# Side-chain swaps in an antibody Fv against a bacterial translation initiation factor

This site on a bacterial translation initiation factor posed a mixed chemical problem. A proline-rich N-terminal stretch offered nonpolar rings and exposed backbone, while the neighbouring strands and loops mixed arginines and a few acidic groups with glycines and small aliphatic residues. A binder had to cover the nonpolar surface without leaving buried polar groups short of partners.

Target sequence: MQPASPPAIRIGRQTAGRGGKGVTVVVGLPLAGPQLEELCKTLKRKCGCGGTVRGRTIEIQGDQRDRLVAELLALGYRDVKKAGG

Starting Fv: VH: EVQLVESGGGLVQPGGSLRLSCAASGFTFSNYMMNWVRQAPGKGLEWVGEIAVKKYNYTTHYAESVKGRFTISRDDSKNSLYLQMNSLKTEDTAVYYCARAVYFYSGPTGLTIYFDPWGQGTTVTVSS VL: DIVMTQTPLSLSVTPGQPASISCKSSQSLVQSIGKNSLNWVLQKPGQSPQRLIYEASNRFSGVPDRFSGSGSGTDFTLKISRVEAEDVGVYYCMQTNDDPTFGQGTKLEIK

All structures were predicted, and changes in binding were judged by computation rather than by experiment. Binder residues carry H: for the heavy chain or L: for the light chain, and target residues have no prefix. Numbering is sequential along each chain and follows no antibody scheme. Each candidate made one swap in the parent, meaning the best design up to that point.

## L:N97F

Replacing L:Asn97 in CDR-L3 with phenylalanine was predicted to be beneficial. The asparagine had formed a main-chain hydrogen bond with the backbone of Arg56. Phenylalanine preserved that bond and also lay against Arg54 and Gly55, while the backbone of L:Val30 gained a hydrogen bond to Arg54. Glycine leaves the main chain exposed, so the ring probably found a flat surface to cover. This candidate became the parent.

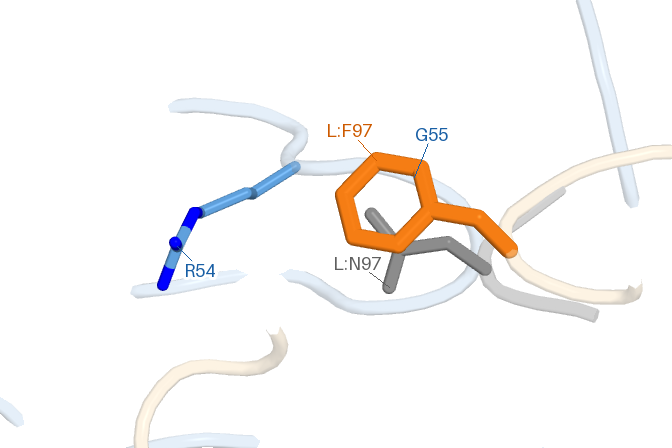
L:N97F beside Arg54 and Gly55, with the old side chain in gray, the new one in orange and target residues in blue. The close-ups each come from a single predicted structure, whose polar contacts are dashed; the text goes by what most predictions agree on, which may be fewer bonds.

## H:Y103V

The CDR-H3 candidate H:Y103V underperformed the parent in silico. Tyrosine had rested on Pro7, hydrogen-bonded to Arg56 and paired its backbone with that of Ala4. Valine kept only the Pro7 contact. Other heavy-chain contacts with Ser5, Pro6 and Pro30 also disappeared, although L:Asp99 gained a salt bridge to Arg56. The aromatic ring may have helped seat the target's N-terminal stretch against the heavy chain.

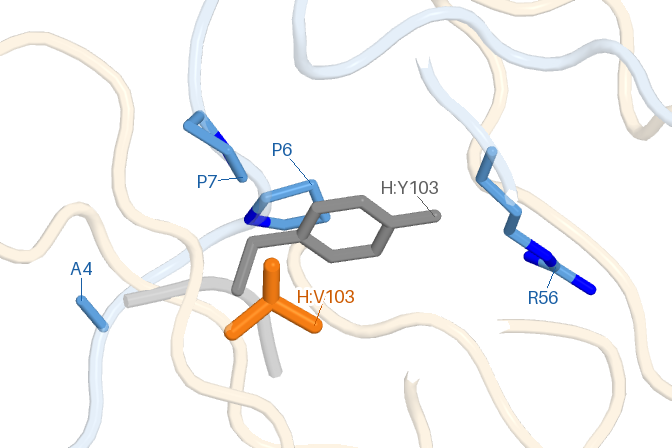
H:Y103V with target residues Ala4, Pro6, Pro7 and Arg56.

## L:D98W

Tryptophan in place of L:Asp98, in CDR-L3, was predicted to be neutral. The aspartate had only grazed Ala32 and Arg56, whereas the indole reached Gly33, Val53 and Gly55, and H:Ile113 gained contact with Arg56. The added contacts brought no evident advantage, and the parent was retained.

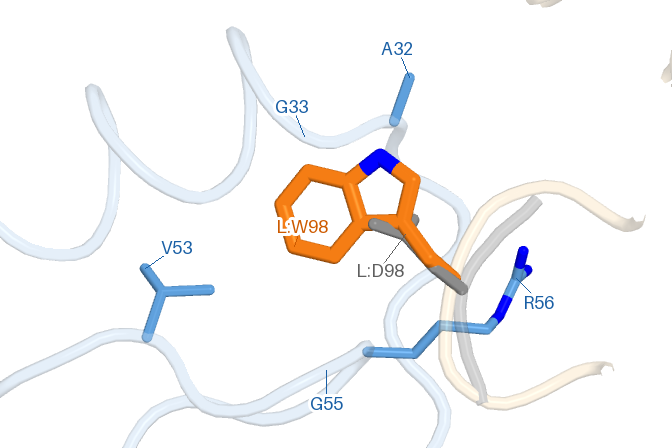
L:D98W among Ala32, Gly33, Val53, Gly55 and Arg56.

## H:P108L

With H:P108L in CDR-H3, the candidate matched the parent in silico and was not carried forward. Proline had touched Ala83 and Gly84, while leucine met only Gly84. Elsewhere, contacts with Gln2 and Ala4 were gained as those with Pro3 and Pro30, and the H:Tyr103 hydrogen bond to Arg56, were lost. These shifts may have offset one another.

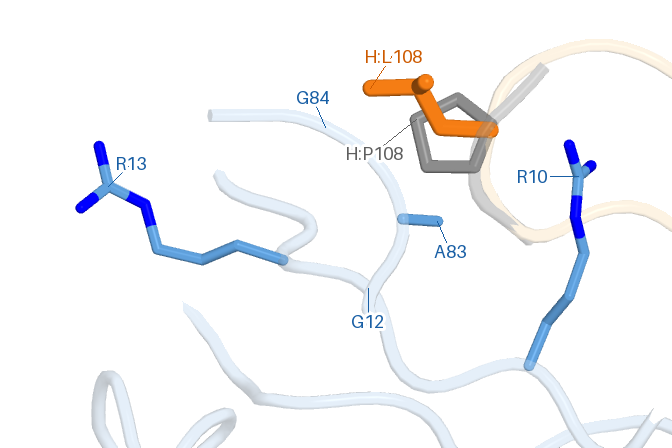
H:P108L near Arg10, Gly12, Arg13, Ala83 and Gly84.

## H:K55I

Swapping H:Lys55 in CDR-H2 for isoleucine was predicted to be deleterious. Lysine had run alongside Pro6 and Asp79, forming a salt bridge with Asp79 and a hydrogen bond to the Pro7 backbone. Isoleucine scarcely reached any of them, and H:Tyr32 lost contact with Ser5. A short, branched hydrocarbon apparently could not replace a long chain ending in a positive charge.

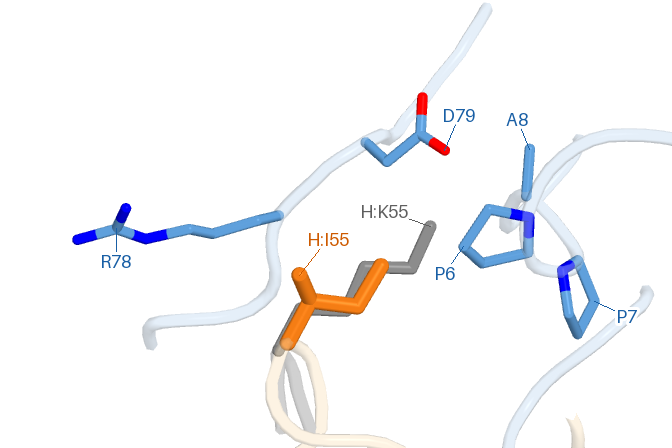
H:K55I with Pro6, Pro7, Ala8, Arg78 and Asp79.

## L:V30A

Trimming L:Val30 in CDR-L1 to alanine left predicted binding about the same. Both residues hydrogen-bonded to Arg54 through their backbone, which probably explained the tolerance. L:Gln31 added a backbone bond to Arg54, and H:Met33 lost contact with Pro30. The parent kept its valine.

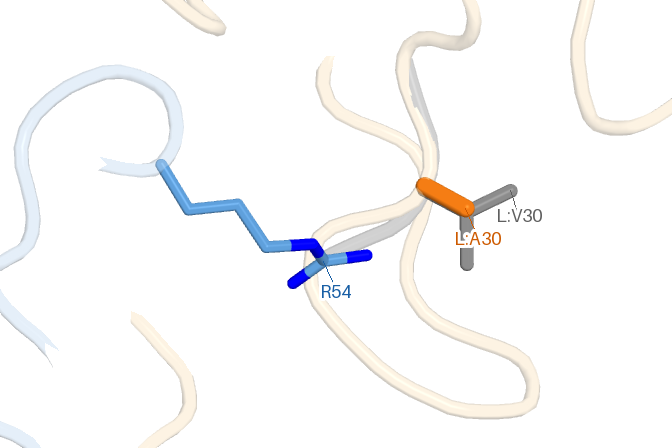
L:V30A next to Arg54 of the target.

## H:G107V

The swap H:G107V in CDR-H3 was predicted to be strongly deleterious. The glycine backbone had hydrogen-bonded to Arg10, but valine lost that bond and only skimmed Arg10 and Gly84. A new salt bridge between L:Asp99 and Arg56 did not compensate. Glycine permits close approaches and backbone angles that a β-branched residue resists, and the loop probably depended on that freedom.

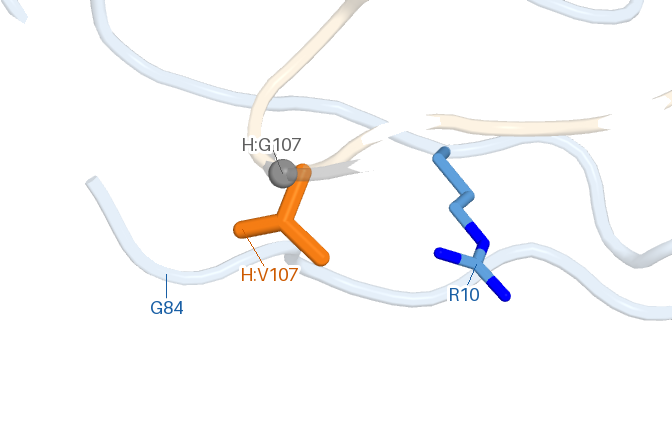
H:G107V with Arg10 and Gly84.

## H:L111N

Asparagine at H:Leu111, also in CDR-H3, underperformed in silico. Leucine had made only glancing contact with Gly28. Asparagine hydrogen-bonded to Arg10 and touched Val27, and the H:Gly110 backbone also bonded to Arg10. However, H:Met33 left Pro30, H:Lys55 no longer lay closely against Asp79, and H:Tyr103 lost its bond to Arg56. The new polar contacts may have come at the expense of the wider fit.

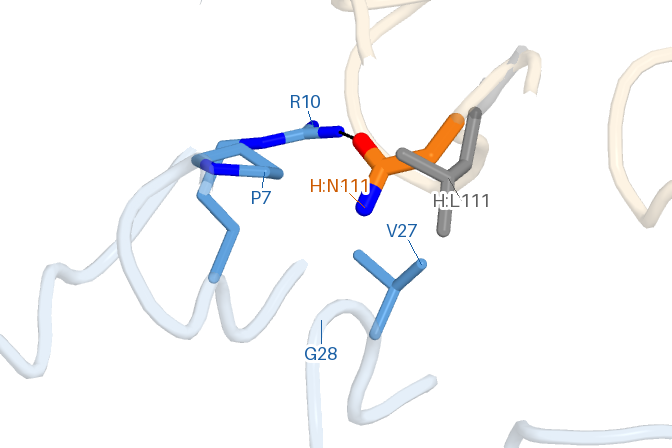
H:L111N near Pro7, Arg10, Val27 and Gly28.

## H:F104T

Changing H:Phe104 in CDR-H3 to threonine was predicted to be neutral, so the parent stood. The phenyl ring had leaned on Met1, while threonine contacted Met1, Gln2 and Pro3. The contact between H:Met33 and Pro30 was lost. Chain termini are often mobile, and this one may have adapted to either side chain.

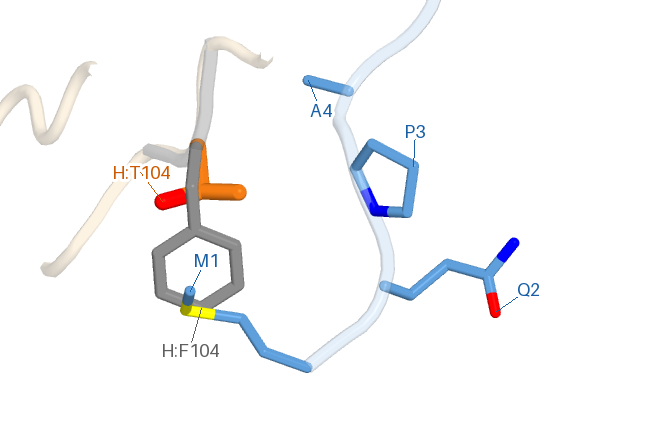
H:F104T beside Met1, Gln2, Pro3 and Ala4.

## H:K55N

The CDR-H2 candidate H:K55N underperformed the parent in silico. Asparagine only brushed Arg78 and Asp79, giving up lysine's salt bridge, its Pro6 contact and its bond to the Pro7 backbone. H:Val53 and H:Tyr56 gained contact with Pro7, and the tyrosine bonded to the Ala8 backbone, but H:Tyr103 lost its pairing with Ala4. Together with the isoleucine result, this suggested that the position needed reach, charge or both, and that polarity alone was insufficient.

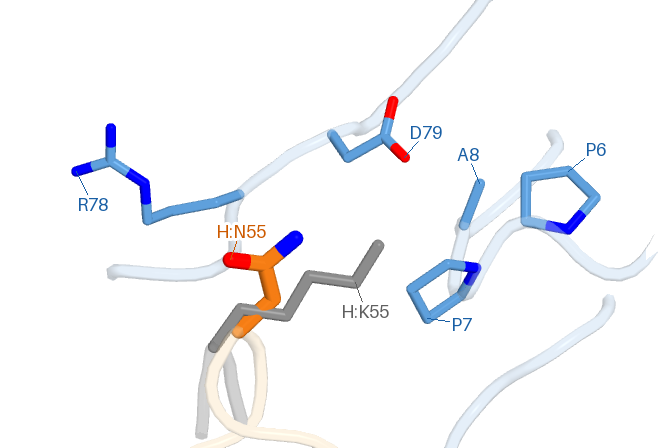
H:K55N with Pro6, Pro7, Ala8, Arg78 and Asp79.

## H:I113D

Aspartate in place of H:Ile113, in CDR-H3, was predicted to be deleterious. Isoleucine had been at the edge of contact with Arg56, yet aspartate formed no salt bridge there, nor any lasting target contact. H:His61 and H:Leu111 gained contacts, while the heavy chain lost others with Val27, Pro30 and Arg56. An unpaired carboxylate is costly to shield from water, and it may also have disturbed the loop.

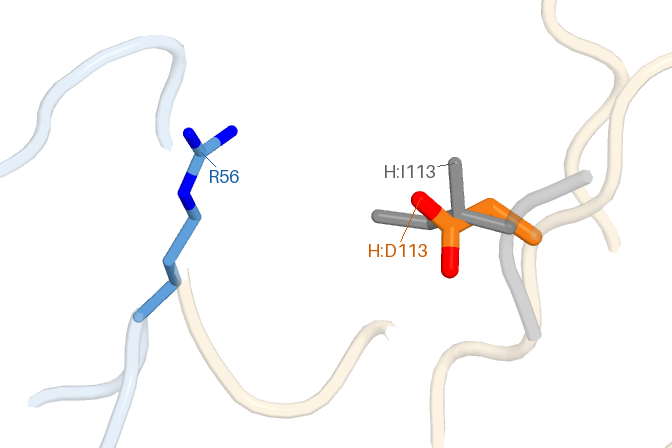
H:I113D and the target's Arg56.

## H:K55Y

With tyrosine at H:Lys55 in CDR-H2, the candidate underperformed by a wide margin in silico. Lysine had engaged Pro6, Pro7 and Asp79, but the variant could not be placed reliably on the target, so its contacts could not be interpreted. Like isoleucine and asparagine, tyrosine lacked the flexible cationic arm, and its bulk may have added a further penalty.

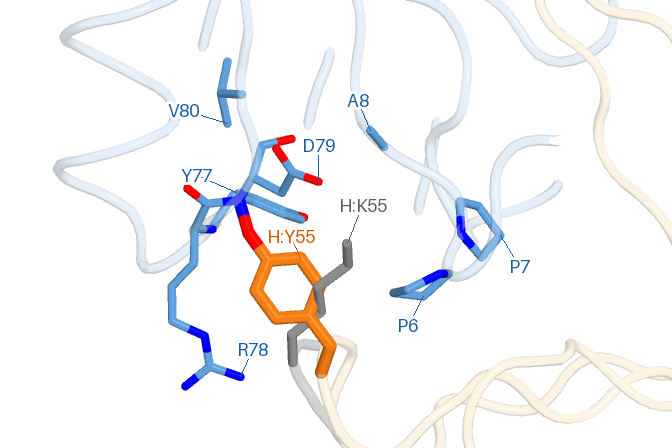
H:K55Y with Pro6, Pro7, Ala8, Tyr77, Arg78, Asp79 and Val80.

## H:M33Y

The CDR-H1 swap H:M33Y outperformed the parent in silico. Methionine and tyrosine both contacted Pro7 and Pro30, while H:Tyr103 lost its bond to Arg56 and H:Tyr105 lost contact with Val27. The contacts alone therefore did not explain the gain, although aromatic faces often stack well on proline rings. The swap joined L:N97F in the new parent.

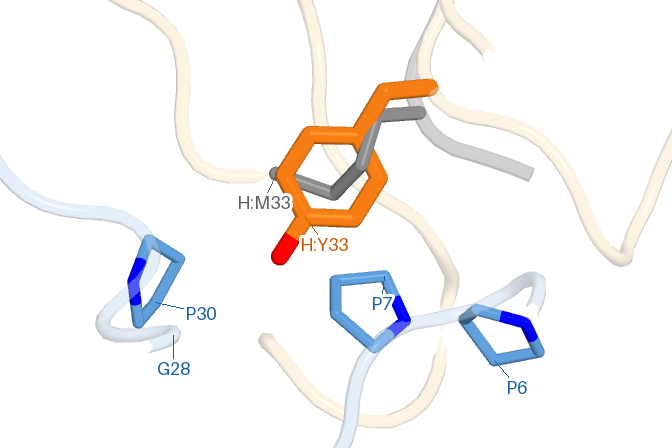
H:M33Y among Pro6, Pro7, Gly28 and Pro30.

## L:Q31E

Glutamate at L:Gln31 in CDR-L1 was predicted to be neutral and was not kept. Both residues made only marginal contact with Arg54, and the added charge produced no salt bridge. Elsewhere, H:Thr109 traded Gly12 for Val27. The glutamate probably remained too loosely placed to benefit from the nearby arginine.

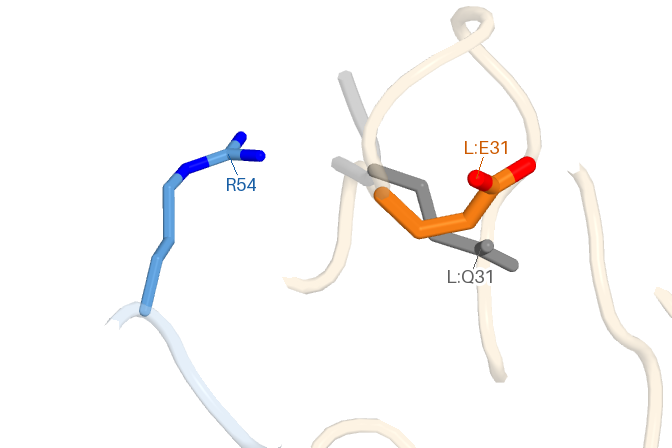
L:Q31E beside Arg54.

## L:V30A with H:Tyr33 present

In the parent carrying H:Tyr33, L:V30A again made no appreciable difference in silico. The backbone bond to Arg54 survived, and H:His61 gained contact with Leu31 and a hydrogen bond to the Pro30 backbone. Valine was retained, but agreement across both backgrounds suggested that this position acted mainly through its main chain.

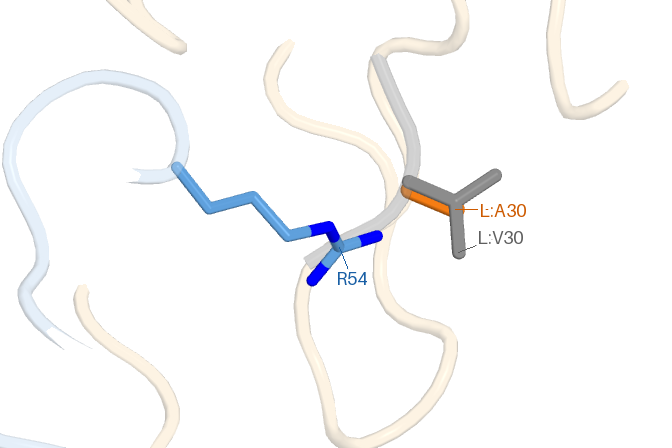
L:V30A shown with Arg54.

## L:D99L

Replacing L:Asp99 in CDR-L3 with leucine was predicted to be beneficial. Aspartate had formed a salt bridge with Arg56, whereas leucine settled against Ala32. The framework residue H:His61 also gained contact with Leu31 and a hydrogen bond to the Ala32 backbone. Because Arg56 still had an acidic partner in H:Glu50, the lost bridge may have been worth less than a closer fit to this nonpolar loop. The swap was carried forward.

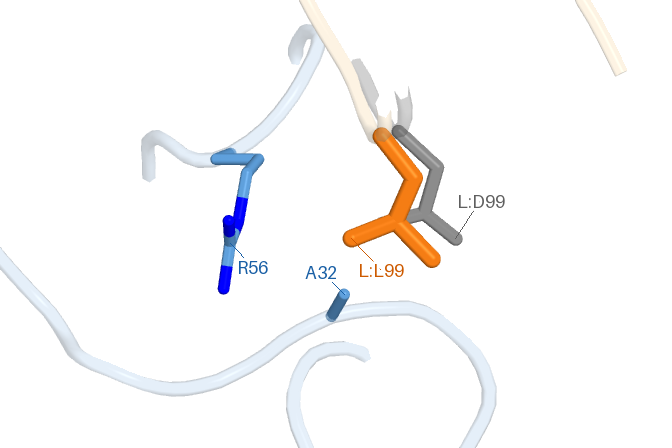
L:D99L with Ala32 and Arg56.

## The resulting Fv

The best design combined L:N97F, H:M33Y and L:D99L. It far outperformed the starting Fv in silico, and its interface was predicted with confidence.

Final Fv: VH: EVQLVESGGGLVQPGGSLRLSCAASGFTFSNYYMNWVRQAPGKGLEWVGEIAVKKYNYTTHYAESVKGRFTISRDDSKNSLYLQMNSLKTEDTAVYYCARAVYFYSGPTGLTIYFDPWGQGTTVTVSS VL: DIVMTQTPLSLSVTPGQPASISCKSSQSLVQSIGKNSLNWVLQKPGQSPQRLIYEASNRFSGVPDRFSGSGSGTDFTLKISRVEAEDVGVYYCMQTFDLPTFGQGTKLEIK

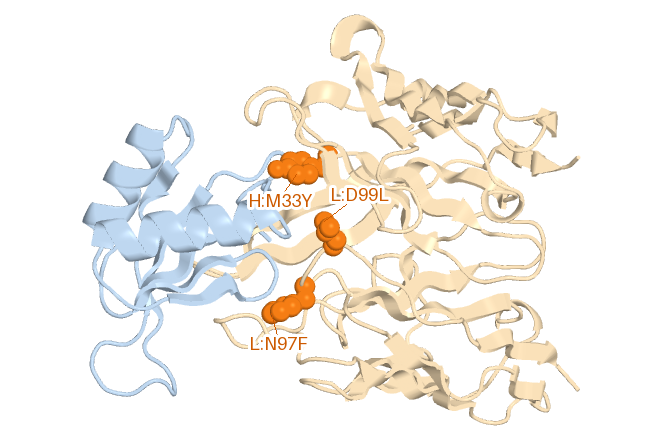
The whole final complex, with the target in pale blue, the binder in pale orange and side chains that differ from the start as orange spheres.

## What this target asked of a binder

Around the target's prolines, the predictions favored aromatic side chains: tyrosine over methionine at H:33, and tyrosine over valine at H:103. In CDR-L3 they favored nonpolar coverage, with L:Phe97 against Arg54 and Gly55 and L:Leu99 against Ala32.

Charge was favored where it had a well-placed partner. H:Lys55, paired with Asp79, was preferred to aliphatic, amide and aromatic replacements. H:Glu50 paired with Arg56 in both the starting and final models, though it was never varied. In CDR-H3, the predictions favored glycine at H:107, whose backbone met Arg10, and the hydrophobic H:Leu111 and H:Ile113, which may have supported the loop despite little direct contact when they were swapped.

Positions L:30, L:31, L:98, H:104 and H:108 tolerated the swaps tried, without predicted gain. The changes to avoid, on these predictions, were removing the lysine that reached Asp79, shrinking H:Tyr103, putting a branched side chain on the loop glycine, and making H:Leu111 or H:Ile113 polar. Neither extra contacts nor an acid placed near an arginine was enough to ensure better predicted binding.